The starting design is a 69-residue helical minibinder directed at the UPF0305 protein BZ138_02705 from an unclassified Methanosphaera.

Target sequence, which may be one domain of the protein: MGMVQVSSNIDLNSLKEILKREADNIYLEELHELSILFNEETRYLPENYKKNYVESVLNNIIIRFKALKNDQKRYTGKLSSKDVQNINVLLAEDEDAKRKHLNLLVVYATYFLKEPIHPLETVLPGPLKIEKKGKYYYCPIKKYHITNDNALCKYCIAKTVEE

Starting binder sequence: MSPVEREFDELLKEVVKKEGIDPEKLEEIKRSKNPFLNLLFFIEGVKDPELKKKLREAFKRYLRYKRQQ

Co-folded model of the target and the binder:
């Protein structure tokens, strides 16, 4: 997967075709390797919670991957300069292919599907749940990344749950 | 150490002792790249329902305190 750079005036449909081209270079076996990243993120969870979380997140990634490859929808609207900046950061070269693959699907979910990085189907421990209230998504774990500058949560459309 | 931090630390020590958890695990969590998320995960894995409830409440105050610094 080579370097991807998006011009400041790119339209959404051209961006989607770039994402689809990049997705053609990804095998399903490589997406399953994302479990390594998710197991590391949840190292301090009890095993039953970890298994449920990792399976739900990985399953959704595969669903999003297939959705991208089969996407024939025409999109309207414009990307702001900040959107383009964020997209170029997410799609930048990375030595870790797993992170590049994850970031590709984060761009698709955020700017095309208009969904949070962790979708409603994500299984979180205890009473924690991703919720949709009206047109907005709410994430109960976003607030816990306050010291993690590398967290993808800063690109996520979900709102923080303050409680 | 503030009263909020002391309260939270004392509850963490109590659960570590009661549930036979390695005390070094808490030090690893505190030194980790994302300590607040890892504390959340640790708390949600606590088996004693009374201690878990106390920890959840103390953690809310602890997190608020840390955000203000």
């Amino acid at each position: 997967m080579g370097m991807v750079q998006v011009s400041s005036n790119i339209d959404l449909n051209s961006l989607k075709e770039i994402l689809k081209r990049e997705a053609d270079n990804i095998y399903l076996e490589e997406l399953h390797e994302l479990s390594i990243l998710f197991n590391e993120e949840t190292r301090y969870l009890p095993e039953n919670y970890k298994k449920n979380y990792v399976e739900s997140v990985l399953n959704n990634i595969i669903i999003r991957f297939k959705a991208l490859k089969n996407d024939q929808k025409r999109y309207t609207g414009k990307l702001s300069s900040k959107d383009v900046q964020n997209i170029n950061v997410l799609l930048a070269e990375d030595e870790d292919a797993k992170r590049k693959h994850l970031n590709l699907l984060v761009v698709y979910a955020t700017y095309f599907l208009k969904e949070p990085i962790h979708p409603l189907e994500t299984v979180l421990p205890g009473p924690l749940k991703i919720e949709k209230k009206g047109k907005y998504y709410y994430c109960p774990i976003k607030k816990y990344h306050i010291t993690n500058d590398n967290a993808l949560c800063k690109y996520c459309i979900a709102k923080t749950v303050e409680e | 150490m503030s009263p909020v931090e002391r309260e939270f630390d004392e509850l963490l020590k109590e659960v570590v002792k009661k549930e036979g958890i390695d005390p070094e695990k808490l030090e690893e969590i505190k030194r980790s790249k994302n300590p607040f998320l890892n504390l959340l995960f640790f708390i949600e894995g606590v088996k004693d329902p009374e201690l878990k409830k106390k920890l959840r409440e103390a953690f809310k105050r602890y997190l608020r305190y840390k955000r203000q610094q």

All structures and outcomes here are computed, and none rests on a measured affinity.

The binder's third helix lies at the centre of the interface. Its F36, L37 and L40 gather around target Y144, joined by F59 and L63 from the fourth helix. Binder K25, I29 and N38 meet target Y44, while binder F41 rests against target T42, L45 and P125. Binder N34 hydrogen-bonds to target H145, and binder R67 forms a salt bridge with target E162. Each variant carries substitutions in the binder and is compared with the working design, the best one up to that point.

## Variant 1: positions 36 and 37

Changing F to Y at position 36 and L to D at position 37 greatly reduces predicted binding. In the third helix, binder F36 touches target Y144, I146 and T147, and binder L37 touches target I141 and Y144. The variant has no reliable pose, but burying aspartate's charge is a plausible cost.

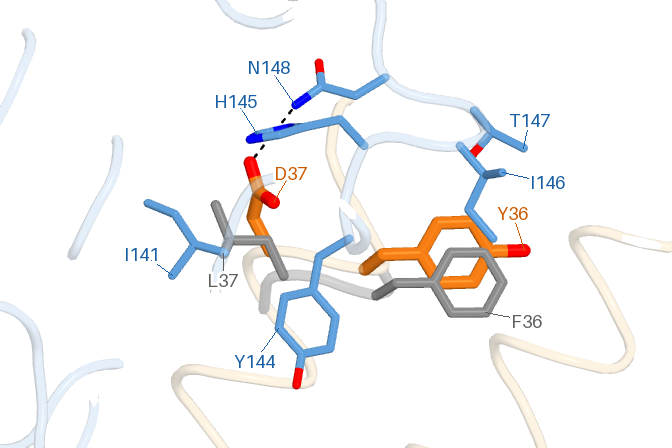
F to Y at position 36 and L to D at position 37 near target I141, Y144 and I146, with old side chains gray, new ones orange and target residues blue. Throughout, dashed lines are the polar contacts of just the one model drawn; a bond that most other predictions lack is treated as absent in the text.

## Variant 2: positions 41 and 67

F to I at position 41 with R to Q at position 67 is predicted to be very harmful. The binder cannot be placed with confidence. Isoleucine offers target L45 and P125 less surface than a ring, and neutral glutamine cannot keep the salt bridge to target E162, so either may contribute.

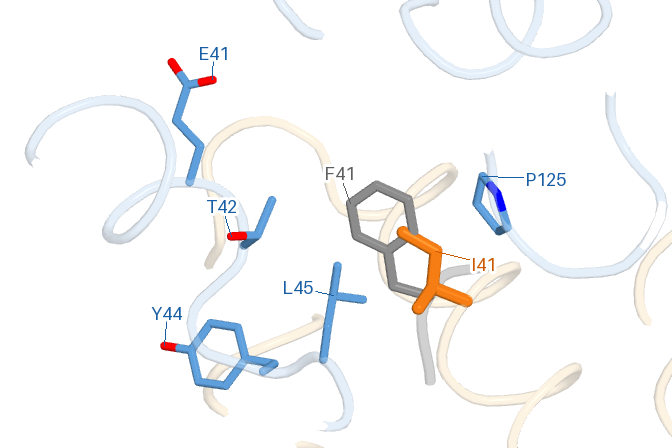
F to I at position 41, beside target T42, L45 and P125.

## Variant 3: positions 37 and 40

L to F at position 37 with L to V at position 40 is computed to be unfavorable. Both leucines contact target Y144, and binder L40 also reaches target L128. The replacements are hydrophobic too, yet give no dependable pose, suggesting that shape matters here.

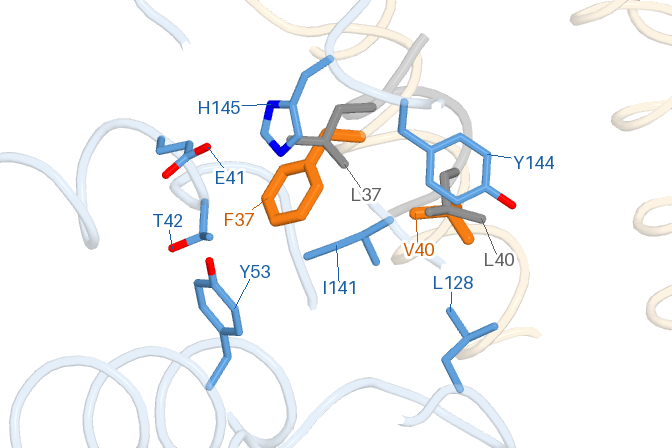
L to F at position 37 and L to V at position 40, near target L128, I141 and Y144.

## Variant 4: positions 29 and 40

With I to Y at position 29 and L to K at position 40, the design is less likely to bind, by the model. Its placement is uncertain. Tyrosine adds bulk where the second helix meets target Y44, and lysine's charge probably suits target L128 and Y144 poorly.

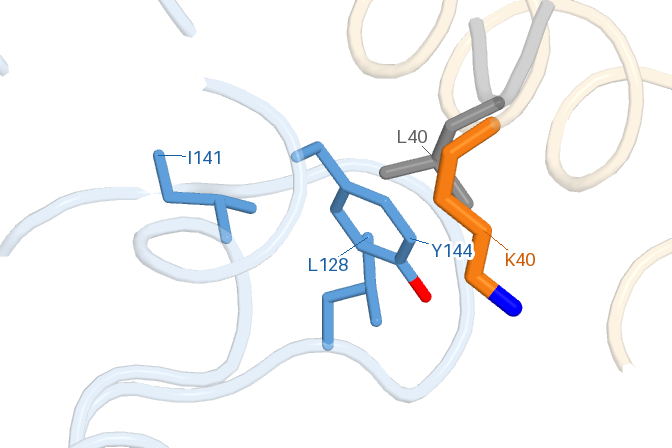
L to K at position 40, with target L128, I141 and Y144.

## Variant 5: positions 37 and 38

The predicted effect of L to K at position 37 and N to W at position 38 is negative. No clear pose emerges. Lysine would bring charge against target I141 and Y144, while tryptophan may be too large for asparagine's place beside target Y44.

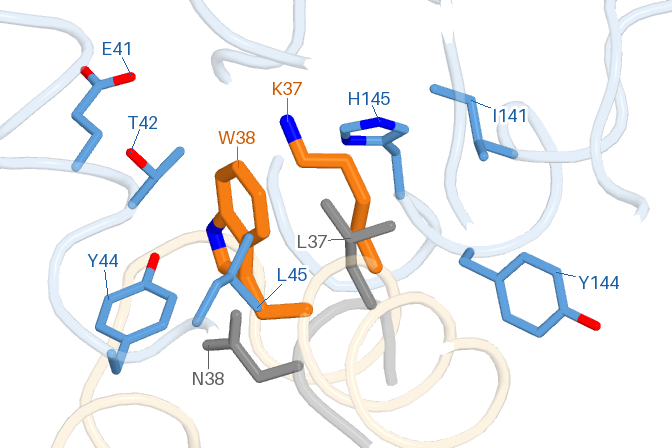
L to K at position 37 and N to W at position 38, near target Y44, I141 and Y144.

## Variant 6: positions 40 and 60

Predicted binding is reduced by L to I at position 40 together with K to I at position 60. Binder K60, in the fourth helix, only grazes target E163, though it may supply some charge attraction. Isoleucine branches close to the backbone and may fit target L128 and Y144 less well than binder L40 does. Without a reliable pose, both explanations are tentative.

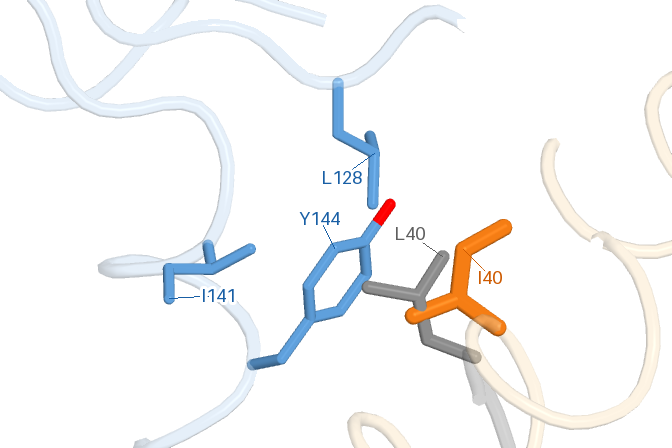
L to I at position 40, beside target L128, I141 and Y144.

## Variant 7: positions 40 and 59

L to T at position 40 with F to Y at position 59 is computed to be strongly unfavorable. Both original residues lie against target Y144, and the new contacts cannot be assigned. Each substitution adds a hydroxyl, which may lack a partner in this largely nonpolar cluster.

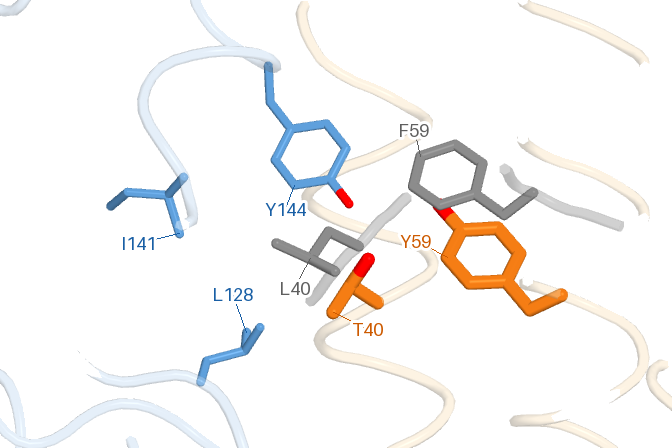
L to T at position 40 and F to Y at position 59, near target L128, I141 and Y144.

## Variant 8: positions 34 and 41

Changing N to E at position 34 and F to Y at position 41 improves predicted binding. In the loop before the third helix, binder E34 keeps the hydrogen bond to target H145 and adds one to target N148, perhaps through its longer reach. Binder Y41 retains phenylalanine's contacts and also touches target Y44. Either could account for the gain, and both enter the working design.

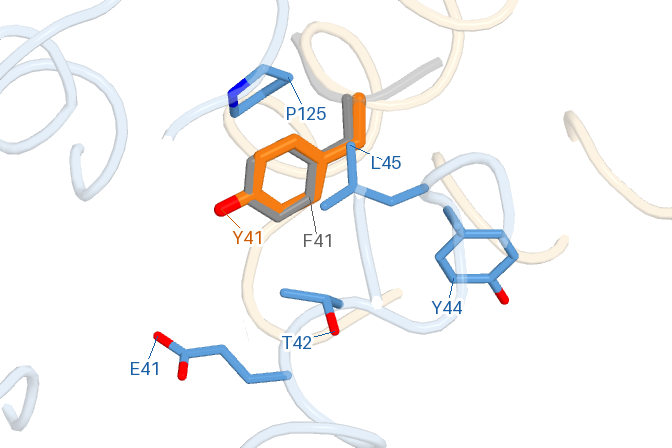
F to Y at position 41, with target T42, Y44, L45 and P125.

## Variant 9: positions 38 and 42

N to F at position 38 with F to L at position 42 is predicted to be harmful. Before and after, binder residue 38 rests on target Y44 and binder residue 42 only brushes it. The contacts do not explain the loss.

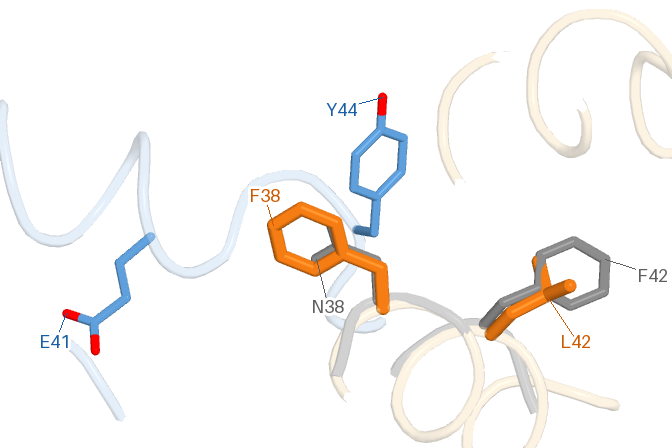
N to F at position 38 and F to L at position 42, near target E41 and Y44.

## Variant 10: positions 38 and 63

The predicted effect of N to H at position 38 and L to F at position 63 is positive. Binder H38 stays against target Y44, and its polar ring adds a hydrogen bond to the backbone of target E40. Binder F63 presents a broader surface to the same neighbours as leucine, target K143, Y144 and I146. Elsewhere, binder L37 gains contact with target E41, and binder Y41 leaves target T42. Both substitutions are carried forward, their separate contributions unknown.

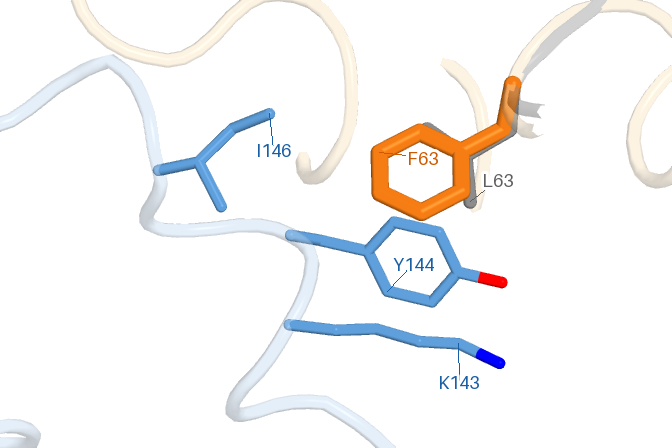
L to F at position 63, beside target K143, Y144 and I146.

## Variant 11: positions 28 and 59

E to I at position 28 with F to T at position 59 sharply reduces predicted binding. Binder I28 touches target E41 and Y44 but cannot make glutamate's hydrogen bond to the latter, and the small T59 loses target Y144. The pose shifts, and binder E34 gives up its hydrogen bond to target H145. Loosening the hold on either target tyrosine could be responsible.

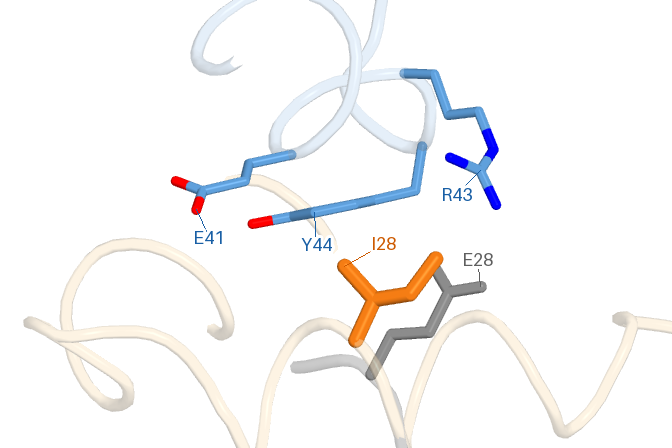
E to I at position 28 near target E41, R43 and Y44, with the old binder laid onto the new pose.

## Variant 12: position 44

E to L at position 44 is predicted to be very helpful. The glutamate, in the third helix, touches target P125, whereas leucine also reaches target Y49 and P127. These rings form a largely nonpolar patch that probably suits a hydrocarbon better than a carboxylate. The gain comes even though binder L37, L40 and R56 lose contact with target E41, L128 and P127, respectively. L44 joins the working design.

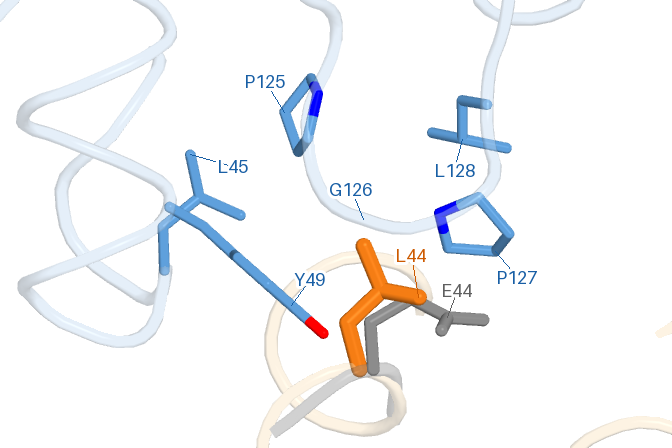
E to L at position 44, with target Y49, P125 and P127.

## Variant 13: positions 34 and 38

Reverting E to N at position 34 and H to N at position 38 is computed to be unfavorable. The hydrogen bonds to target N148 and the backbone of target E40 disappear, and added packing by binder L37 and Y41 does not compensate. At least one of binder E34 and H38 therefore appears useful in its own right.

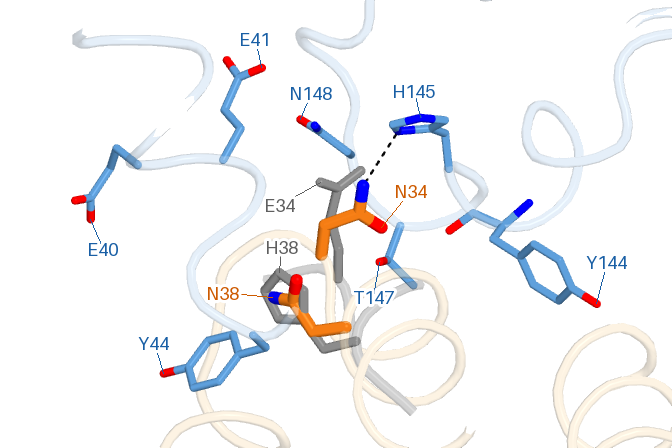
E to N at position 34 and H to N at position 38, near target E40, Y44, H145 and N148.

## Variant 14: positions 38 and 44

With H to F at position 38 and L to K at position 44, the design is far less likely to bind, by the model. It adopts a different pose, with binder F38 against target L45, P46, Y49 and G126, and binder K44 in a salt bridge with target E41. These contacts apparently cannot replace the arrangement that held histidine's hydrogen bond and leucine's packing.

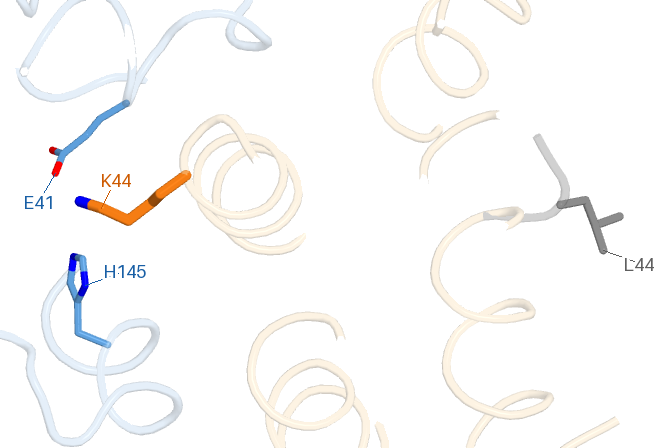
L to K at position 44 with target E41 and H145, the old binder laid onto the new pose.

## Variant 15: positions 36 and 59

F to L at position 36 with F to M at position 59 has a strongly negative predicted effect. Both rings contact target Y144, and no trustworthy pose remains without them. Since the replacements are also nonpolar, ring size or shape probably matters at one or both sites.

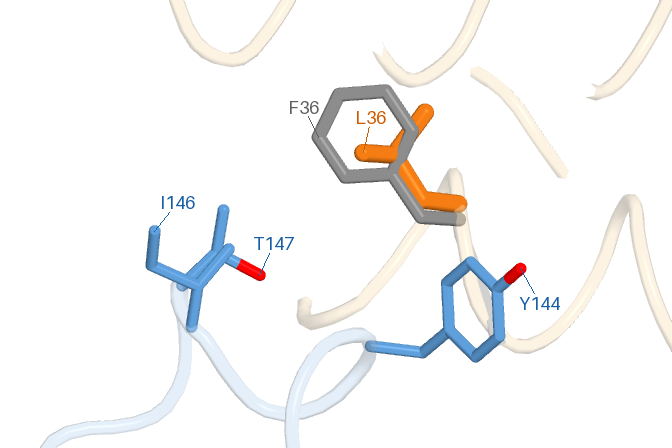
F to L at position 36 near target Y144, I146 and T147, with the variant laid onto the earlier design's pose.

## Variant 16: positions 63 and 64

Predicted binding is reduced by F to L at position 63 and R to Y at position 64. Binder L63 still touches target K143 and Y144, while binder Y64 loses arginine's marginal contact with target E163. The cost may lie in the smaller side chain at 63 or the missing positive charge at 64.

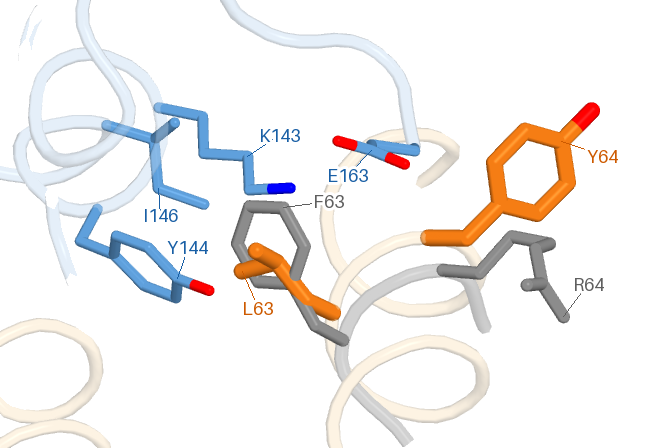
F to L at position 63 and R to Y at position 64, near target K143, Y144 and E163.

## Variant 17: positions 28 and 44

E to K at position 28 with L to K at position 44 is computed to be highly unfavorable. In the working design, binder E28 forms a salt bridge with target R43 and a hydrogen bond with target Y44, whereas K28 merely rests on that tyrosine. Binder K44 leaves target Y49, P125 and P127 and only skims G126 and L128. Both losses plausibly contribute.

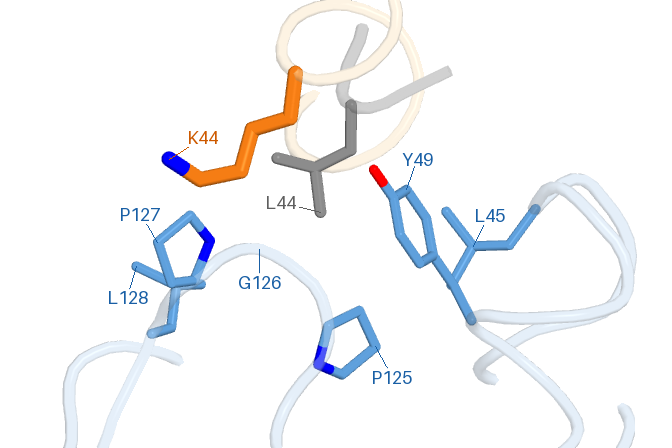
L to K at position 44, with target Y49, P125, G126, P127 and L128.

## Variant 18: positions 28 and 41

Changing E to Y at position 28 and Y to I at position 41 is predicted to be very harmful. Binder Y28 touches target Y44 but lacks glutamate's salt bridge and hydrogen bond. Binder I41 keeps target L45 and P125 but loses target E41, and binder H38 no longer bonds to target E40. The lost polar contacts may explain much of the decline.

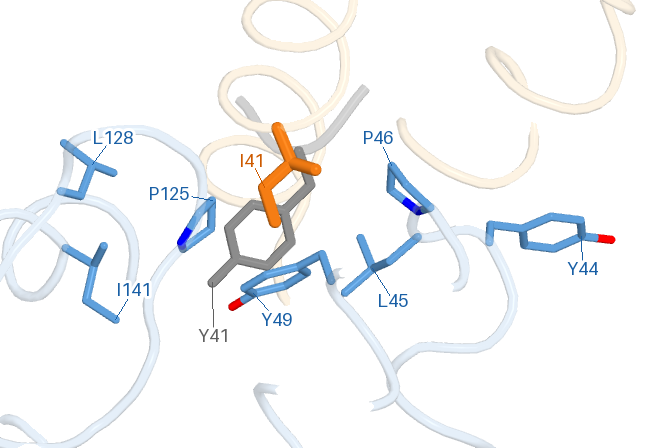
Y to I at position 41, near target Y44, L45 and P125.

## Variant 19: position 41

Y to K at position 41 alone greatly reduces predicted binding. The tyrosine lies against target E41, L45 and P125, and with lysine the binder has no well-defined placement. A flexible, charged chain seems a poor substitute for a broad ring here.

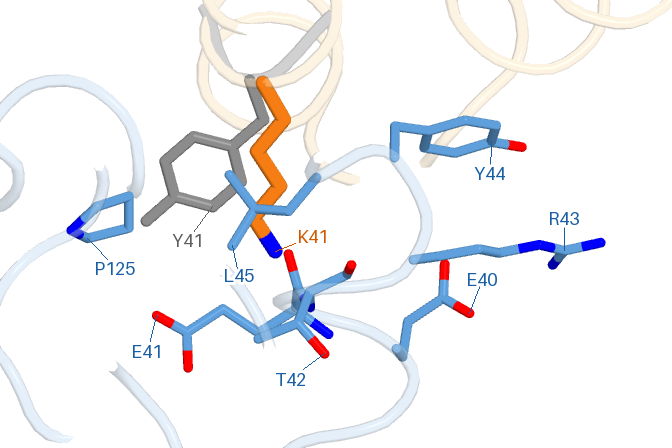
Y to K at position 41 near target E41, L45 and P125, with the variant laid onto the earlier design's pose.

## The final design and what the target favors

The best design is variant 12, whose predicted binding is greatly improved over the start and whose interface is modelled with confidence. It carries N to E at position 34, N to H at position 38, F to Y at position 41, E to L at position 44 and L to F at position 63.

Final binder sequence: MSPVEREFDELLKEVVKKEGIDPEKLEEIKRSKEPFLHLLYFILGVKDPELKKKLREAFKRYFRYKRQQ

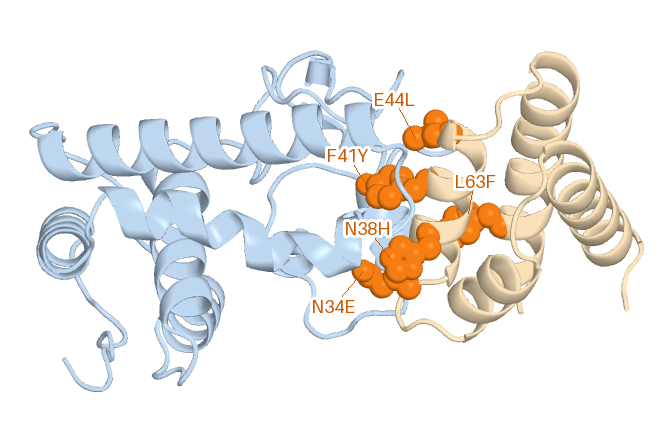
The final complex, with the target pale blue, the binder pale orange and side chains that differ from the start as orange spheres.

The predictions favor a binder that covers the target's L45, Y49, P125 and P127 patch with leucine at position 44 and an aromatic ring at position 41, the sites supported by single substitutions. Around target Y144, they favor binder phenylalanines at 36, 59 and 63 and leucines at 37 and 40, although that evidence comes from paired changes.

Around this core, the favored design matches polar groups to partners: binder E28 to target R43 and Y44, binder E34 to target H145 and N148, and binder H38 to the backbone of target E40. Binder K60 and R67 pair with target E163 and E162. None of these is tested alone.

The predictions argue against lysine at binder position 41 and charge at 44. Less directly, they discourage charged or differently shaped residues at 37 and 40, large hydrophobic rings at 38, replacing the phenylalanines at 36 and 59, and giving up the glutamate at 28.